# Fitting a nanobody to a MerR-type helix-turn-helix domain

The target, an HTH merR-type domain-containing protein from the Parcubacteria group: MKNKNKKYTAGLRILSAKEAKAQKLVKIGEIAQEYRILPSTINFYTREGLLPEDARSIGGYRLYDRDRALAVLKKIEHLQRAKRCTIEEIKKML

The starting nanobody: DVQLVESGGGLVQPGGSLRLSCAASESISGILFMAWYRQGPGEQRELVAVISSSGRTYYADSVKGRFTISRDNAKNMVYLLMSNLRPEDTAVYYCNRLQLRPWGQGTQVTVSS

Modelled complex:
């Protein structure tokens, strides 16, 4: 299980394309297309810790579980539309 | 829903400066993130800057050090101060609550060489 390559960028697994496919992880572009959201907005959410990536590719691309990412994006959108949410409330719900 | 209206765009020479304004129809003090996006000719819209309710900021790498986002909660305004403008900054600029629809009309910035 554990090996030298388990050591992660920011504590994340680094996966080959084959390994990512086997685990059903997708790149940001697939999430962006399906949710109809810009990749740049997704990158911002990941940088801010609101939408953590699940792994990195060998090329350094962020990889996400598709269903989890879509569910988190939907929740973020609903919370932001509420207009009364604080930063703490949003983080607790993620 | 909060209506957001962008203004302050125009024609500017390379190296010039502009300040864009975003007027909100109601209080923004409880709104966690306010953002500027831009869309250049033939390009996908992209996130340019974000400011949180606490004043924390984020900038796309292409604009770091040249653009400054700010918010004035008392006036329900968000600003984008753009300095050292380049032709590649030519775009329609949009103010938004991190891609919540609908988008406004935007304000055109043209940097002509």

The site centers on target F44 and Y45, with I37, L38 and T41 on one side and a stretch from E77 to I90 on the other. The nanobody covers it with its three CDR loops and part of its framework. Replacements always refer to the binder, and numbering runs sequentially along each chain, not by an antibody scheme.

Every structure and binding change here is a computational prediction, not an observation. Each trial is compared with the template, the best design so far.

## The aromatic center

The first trial, E26Q+F33W, is computed to be favorable. In CDR1, F33 rests against target F44, L50 and Q80, and the larger tryptophan also reaches Y45 and I87. Position 26 gives up only a glancing contact with target K83. Fuller packing at 33 is a plausible cause, though the replacements are not tested apart. Both enter the template.

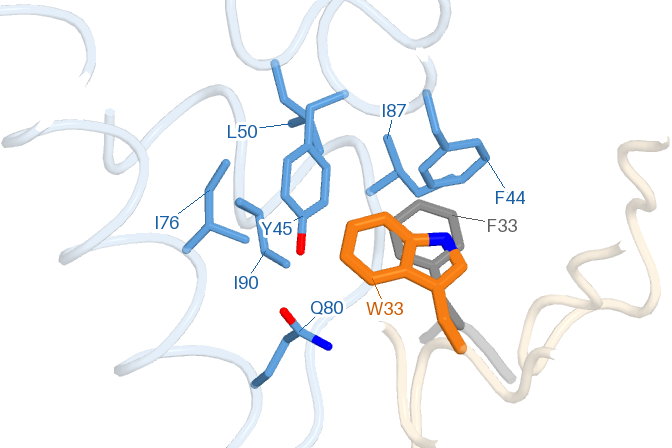
F33W among target F44, Y45, L50, Q80 and I87, with the old side chain gray, the new one orange and target residues blue. In every panel, a dashed line is a polar contact in that particular model; the text goes by what most predictions agree on, which may be fewer bonds.

With V50Y+R97A, predicted binding is greatly reduced, and the complex cannot be modelled reliably. In the template, CDR2's V50 lies against target F44, while CDR3's R97 hydrogen-bonds with target Q80. Tyrosine may crowd the first spot, or alanine may weaken the hold on the second.

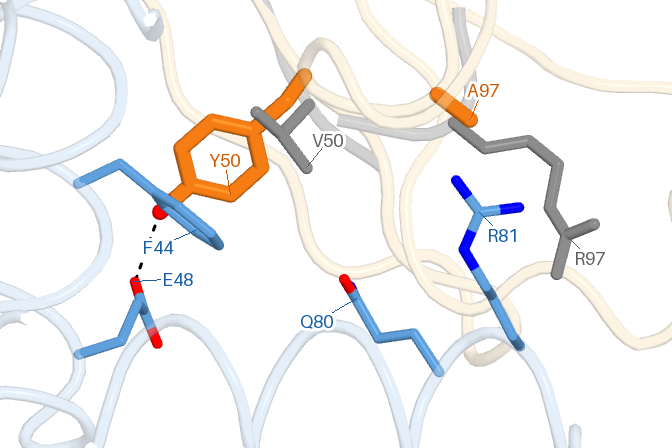
V50Y and R97A with target F44, E48, Q80 and R81.

## CDR3 and the edges of the site

R56N+L100Q is computed to be unfavorable. CDR2 loses the salt bridge from R56 to target E48. In CDR3, L100 packs against target E77 and R81, whereas glutamine only grazes R81, and binder Q99 loses its bonds to the target backbone. Either replacement could be responsible.

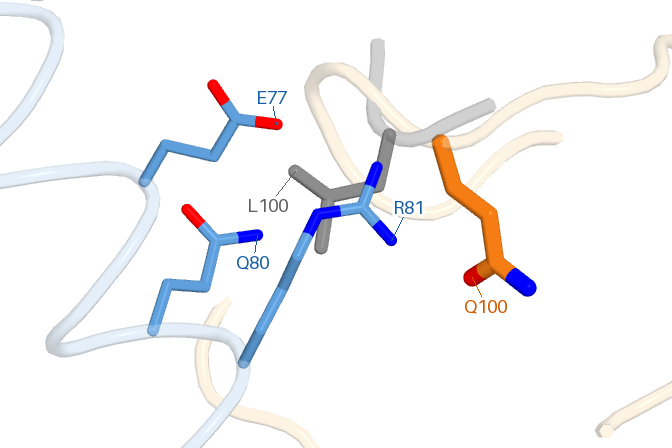
L100Q beside target E77, Q80 and R81.

Predicted binding is sharply reduced by G30Y+L100V. Tyrosine packs against target R84, which the CDR1 glycine hardly reaches. The short valine, however, leaves target E77 and R81 and merely brushes R36, and binder R97 lets go of target Q80.

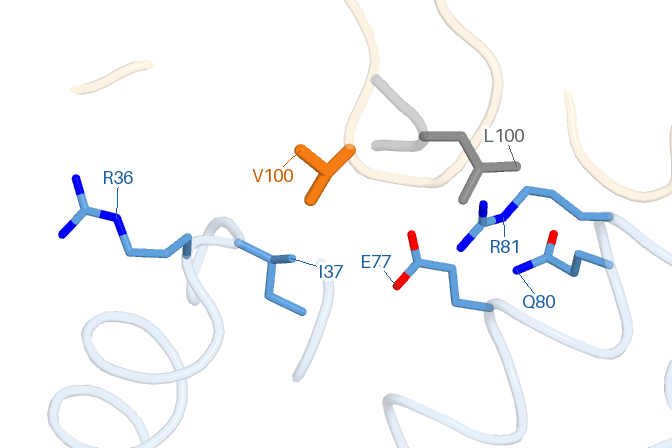
L100V with target R36, I37, E77, Q80 and R81.

G30Y+L100H is also computed to be unfavorable, though less severely. Y30 again meets target R84, while histidine finds no lasting partner. Its polar ring may be a poor substitute for leucine against the hydrocarbon stems of target E77 and R81.

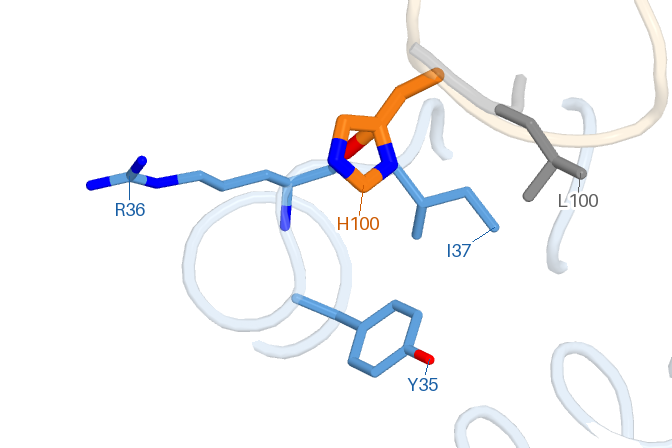
L100H near target Y35, R36 and I37, with the old binder laid onto the new pose.

For W33F+Q99H, predicted binding is reduced. The restored phenylalanine keeps all of tryptophan's partners here. In CDR3, Q99 hydrogen-bonds to target T41 and the backbone of R36 and L38; histidine abandons these bonds and turns toward Y45 and E77. That points toward position 99, without clearing the smaller ring at 33.

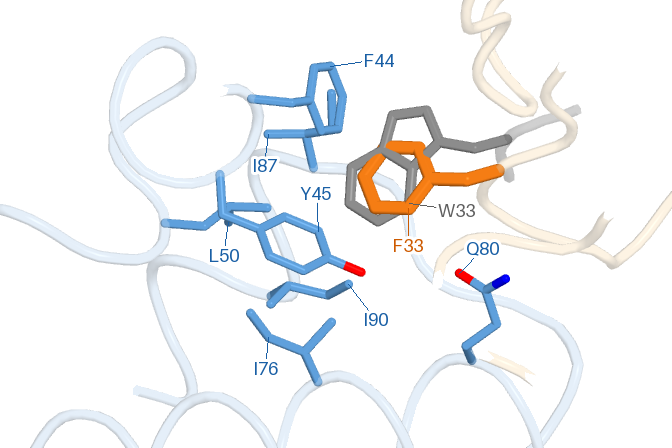
W33F among target F44, Y45, L50, Q80 and I87.

G30Y+L100F leaves predicted binding about unchanged. Y30 sits on target R84, and phenylalanine keeps leucine's contact with R81, though not E77. The G30Y trials differ only at position 100, so phenylalanine fares better there than valine or histidine, probably because it is both large and nonpolar.

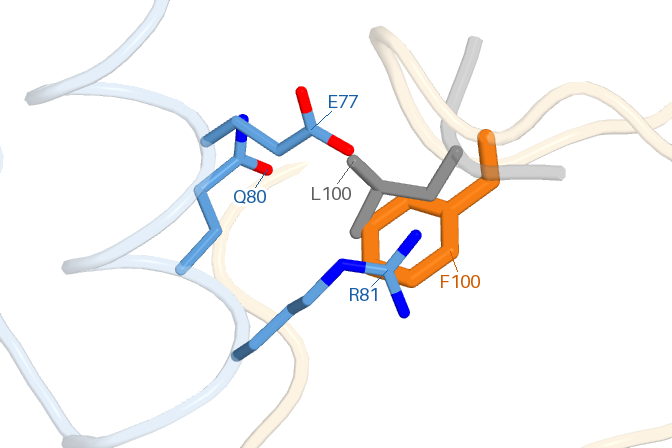
L100F beside target E77, Q80 and R81.

S29R+R56H is computed to be roughly neutral. CDR1's S29 only skims target R84, and arginine makes no stable contact. Histidine drops the salt bridge to target E48. That bridge thus seems dispensable, which suggests L100Q was the costlier half of R56N+L100Q.

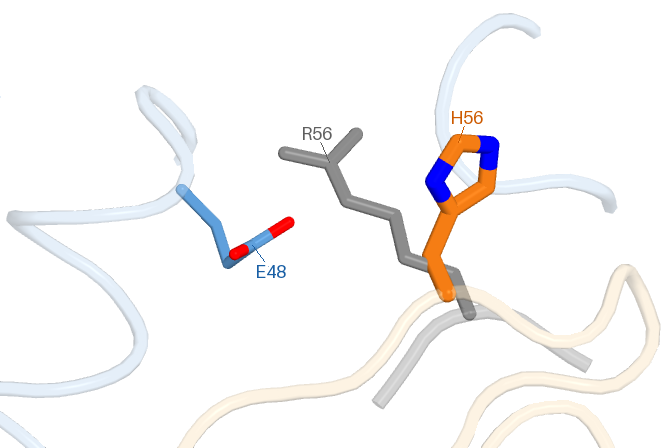
R56H near target E48.

Predicted binding is improved by G30W+Q99N. Tryptophan lays a broad ring against target K83 and R84, where glycine offers almost nothing. The shorter asparagine loses glutamine's bond to the target R36 backbone, but keeps those to L38 and T41 and now packs against T41 too. Binder R101 also gains a backbone hydrogen bond with target R81. The credit cannot be divided, and both replacements join the template.

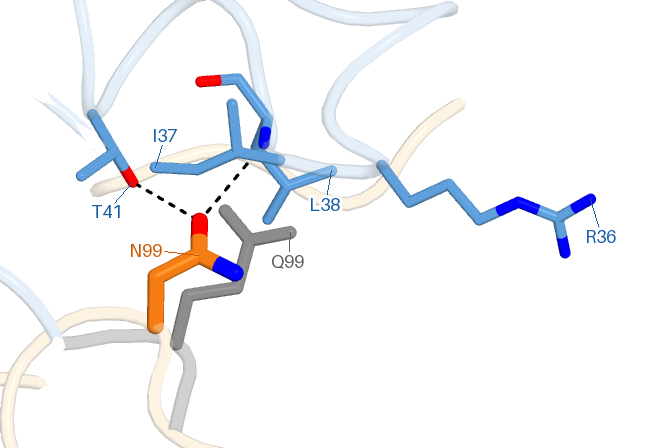
Q99N with target R36, I37, L38 and T41.

L100S+R101L is computed to be strongly unfavorable. Serine loses leucine's packing against target E77, Q80 and R81, as might be expected of a small polar group. Next door, leucine makes neither of R101's hydrogen bonds, to target R36 and R81. Both positions disengage, so the blame may be shared.

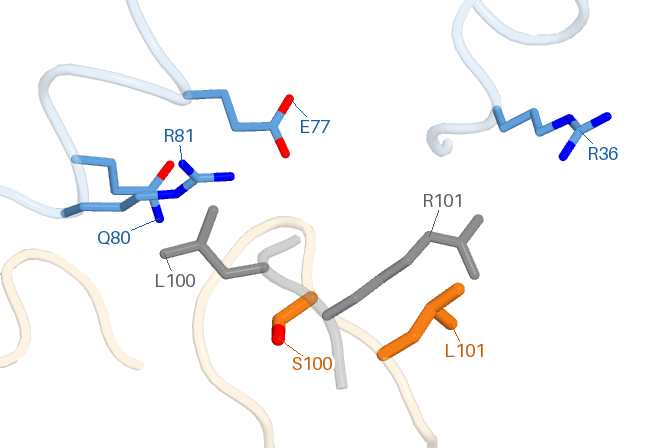
L100S and R101L with target R36, E77, Q80 and R81.

## Around target F44 and T41

With L98R+N99D, predicted binding is greatly reduced and no dependable pose emerges. CDR3's L98 normally covers target F44 and Y45, beside N99's hydrogen bonds to L38 and T41. Both replacements bring in charge, which could be especially costly in leucine's hydrophobic spot.

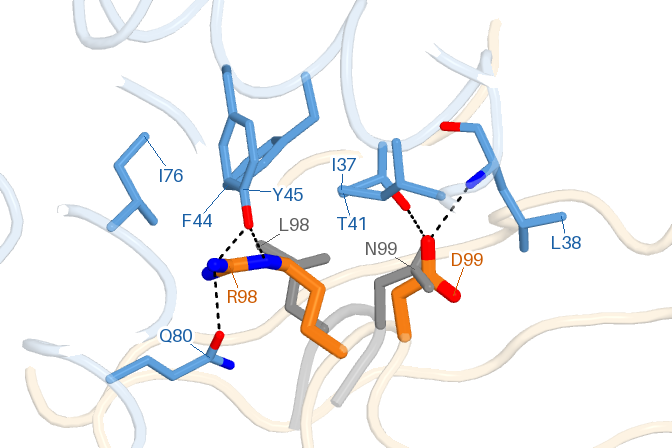
L98R and N99D with target I37, L38, T41, F44 and Y45.

W33R+L100I is likewise computed to be very unfavorable, again without a trustworthy structure. Isoleucine preserves the nonpolar character of position 100. Arginine puts a charge where tryptophan nestles among target F44, Y45, L50 and I87, making it the likelier culprit.

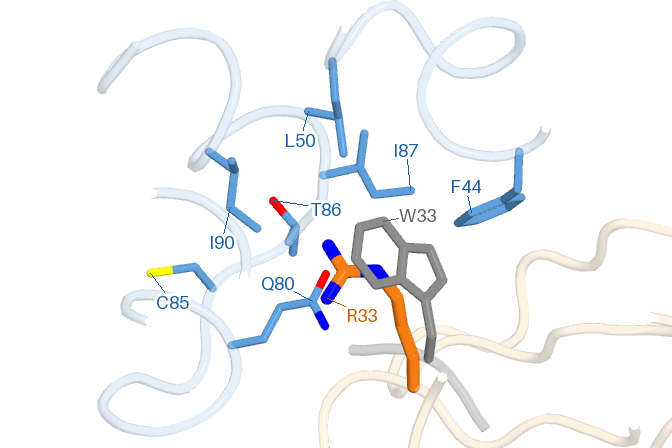
W33R among target F44, L50, Q80, I87 and I90.

Predicted binding is much reduced for W33H+N99D. Of tryptophan's partners, histidine retains only target I87, and binder R97 loses its bonds with target Q80. Aspartate reproduces asparagine's contacts, suggesting that the trouble is the small, polar ring at 33.

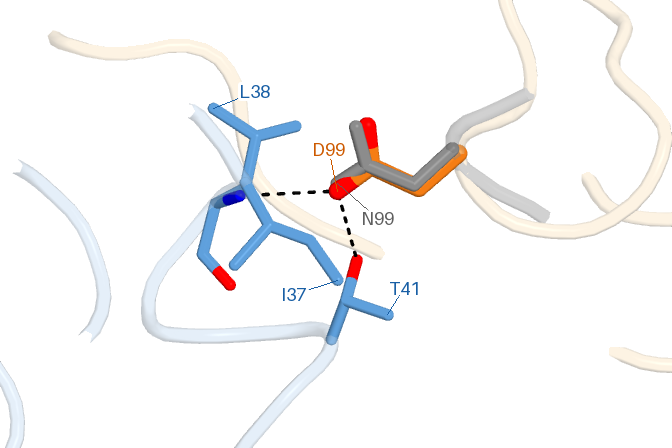
N99D beside target I37, L38 and T41.

## CDR1 and the loop around target C85

L32Y+R56G is computed to make little difference. L32 touches target T86 and I87, and tyrosine adds C85. Glycine removes the salt bridge to target E48, another sign that this pairing matters little.

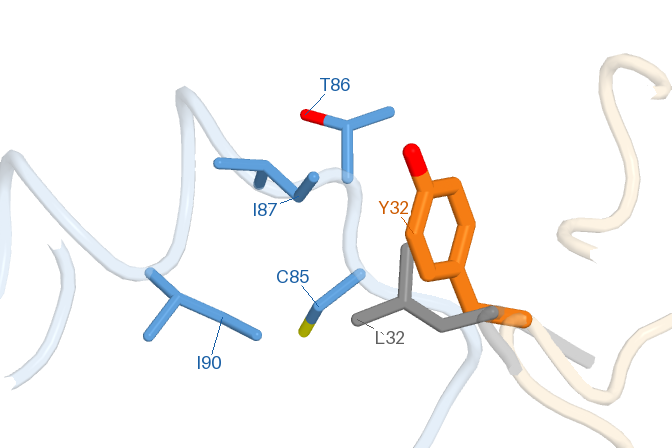
L32Y beside target C85, T86, I87 and I90.

Predicted binding is essentially unchanged with L32I+L100I. I32 trades target T86 for C85 and I90 while keeping I87. I100 stays on target E77 and Q80 but releases R81. Both sites remain hydrophobically packed, and this tolerance of L100I further implicates W33R in the earlier pair.

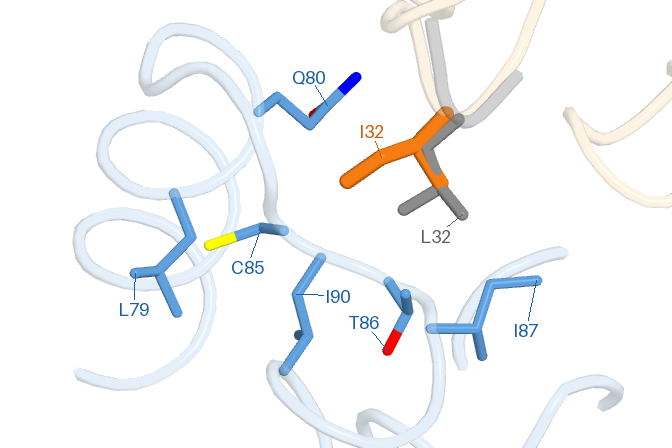
L32I with target C85, T86, I87 and I90.

W30Q+N99D also leaves predicted binding about level. Glutamine gives up most of tryptophan's contact with target K83 and R84, so that packing appears optional. Aspartate again keeps the hydrogen bonds to target L38 and T41, which points to L98R and W33H as the harmful halves of the other N99D trials.

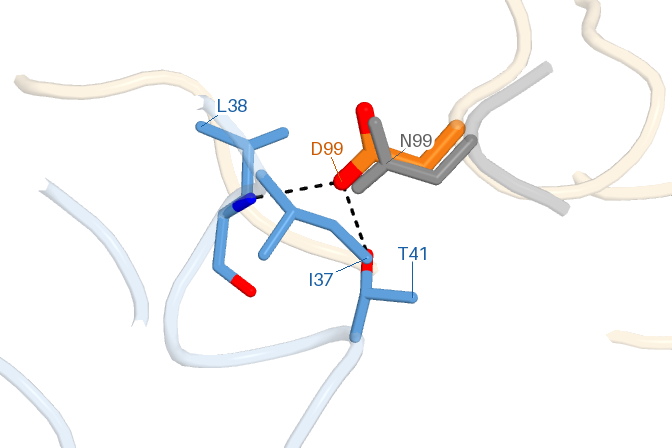
N99D with target I37, L38 and T41.

L32K+R101N is computed to be favorable. Where leucine only packs, lysine lays its stem along target C85, I87 and I90 and hydrogen-bonds to the backbone of L79, A82 and C85. Backbone carbonyls at the end of a helix are natural partners for a positive amine. N101 loses arginine's hydrogen bonds and only brushes target R81, so lysine is the more probable source of the gain, though it is never tested alone. Both replacements are kept.

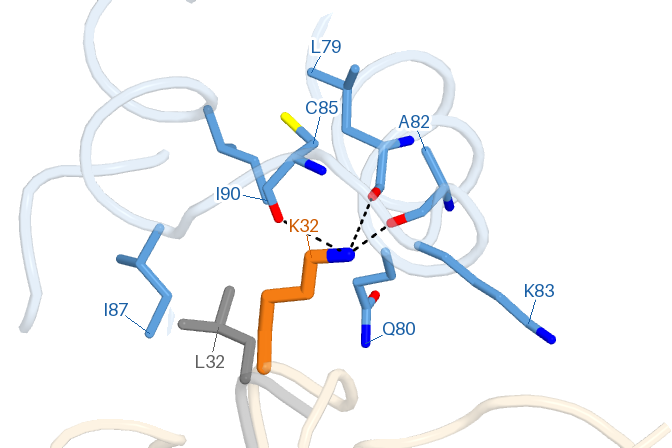
L32K with target L79, A82, C85, I87 and I90.

## What this target wants

The best design carries E26Q+G30W+L32K+F33W+Q99N+R101N. Its interface is modelled with confidence, and its predicted binding is greatly improved over the start.

Its sequence: DVQLVESGGGLVQPGGSLRLSCAASQSISWIKWMAWYRQGPGEQRELVAVISSSGRTYYADSVKGRFTISRDNAKNMVYLLMSNLRPEDTAVYYCNRLNLNPWGQGTQVTVSS

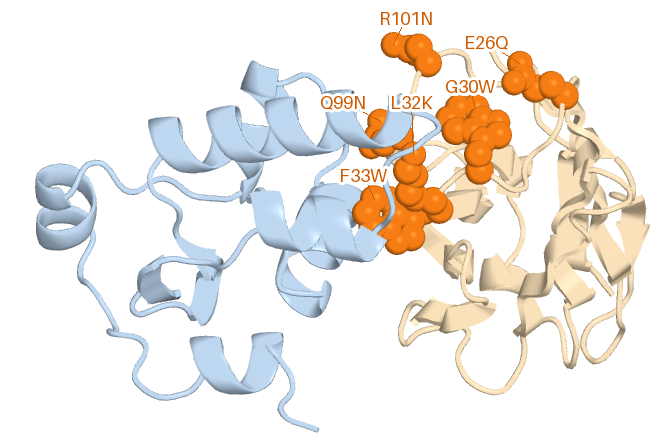
The final complex, with the target pale blue, the binder pale orange and side chains that differ from the start as orange spheres.

The predictions favor a hydrophobic center, with tryptophan at binder position 33 and leucine at 98 against target F44 and its neighbors. Position 100 suits leucine, isoleucine or phenylalanine along the target's E77 to R81 stretch. Around this center they favor well-placed hydrogen bonds: lysine at 32 to the backbone of target L79, A82 and C85, asparagine or aspartate at 99 to target L38 and T41, and R97 to target Q80. Binder framework residues Y37, L47 and Y58 provide further support at target L38, S40 and F44.

Binder positions 29, 30 and 56 look forgiving, and R101 is replaceable. The predictions argue against arginine or histidine at 33, arginine at 98, histidine at 99, short or polar side chains at 100, and V50Y+R97A, although most of that evidence comes from paired replacements.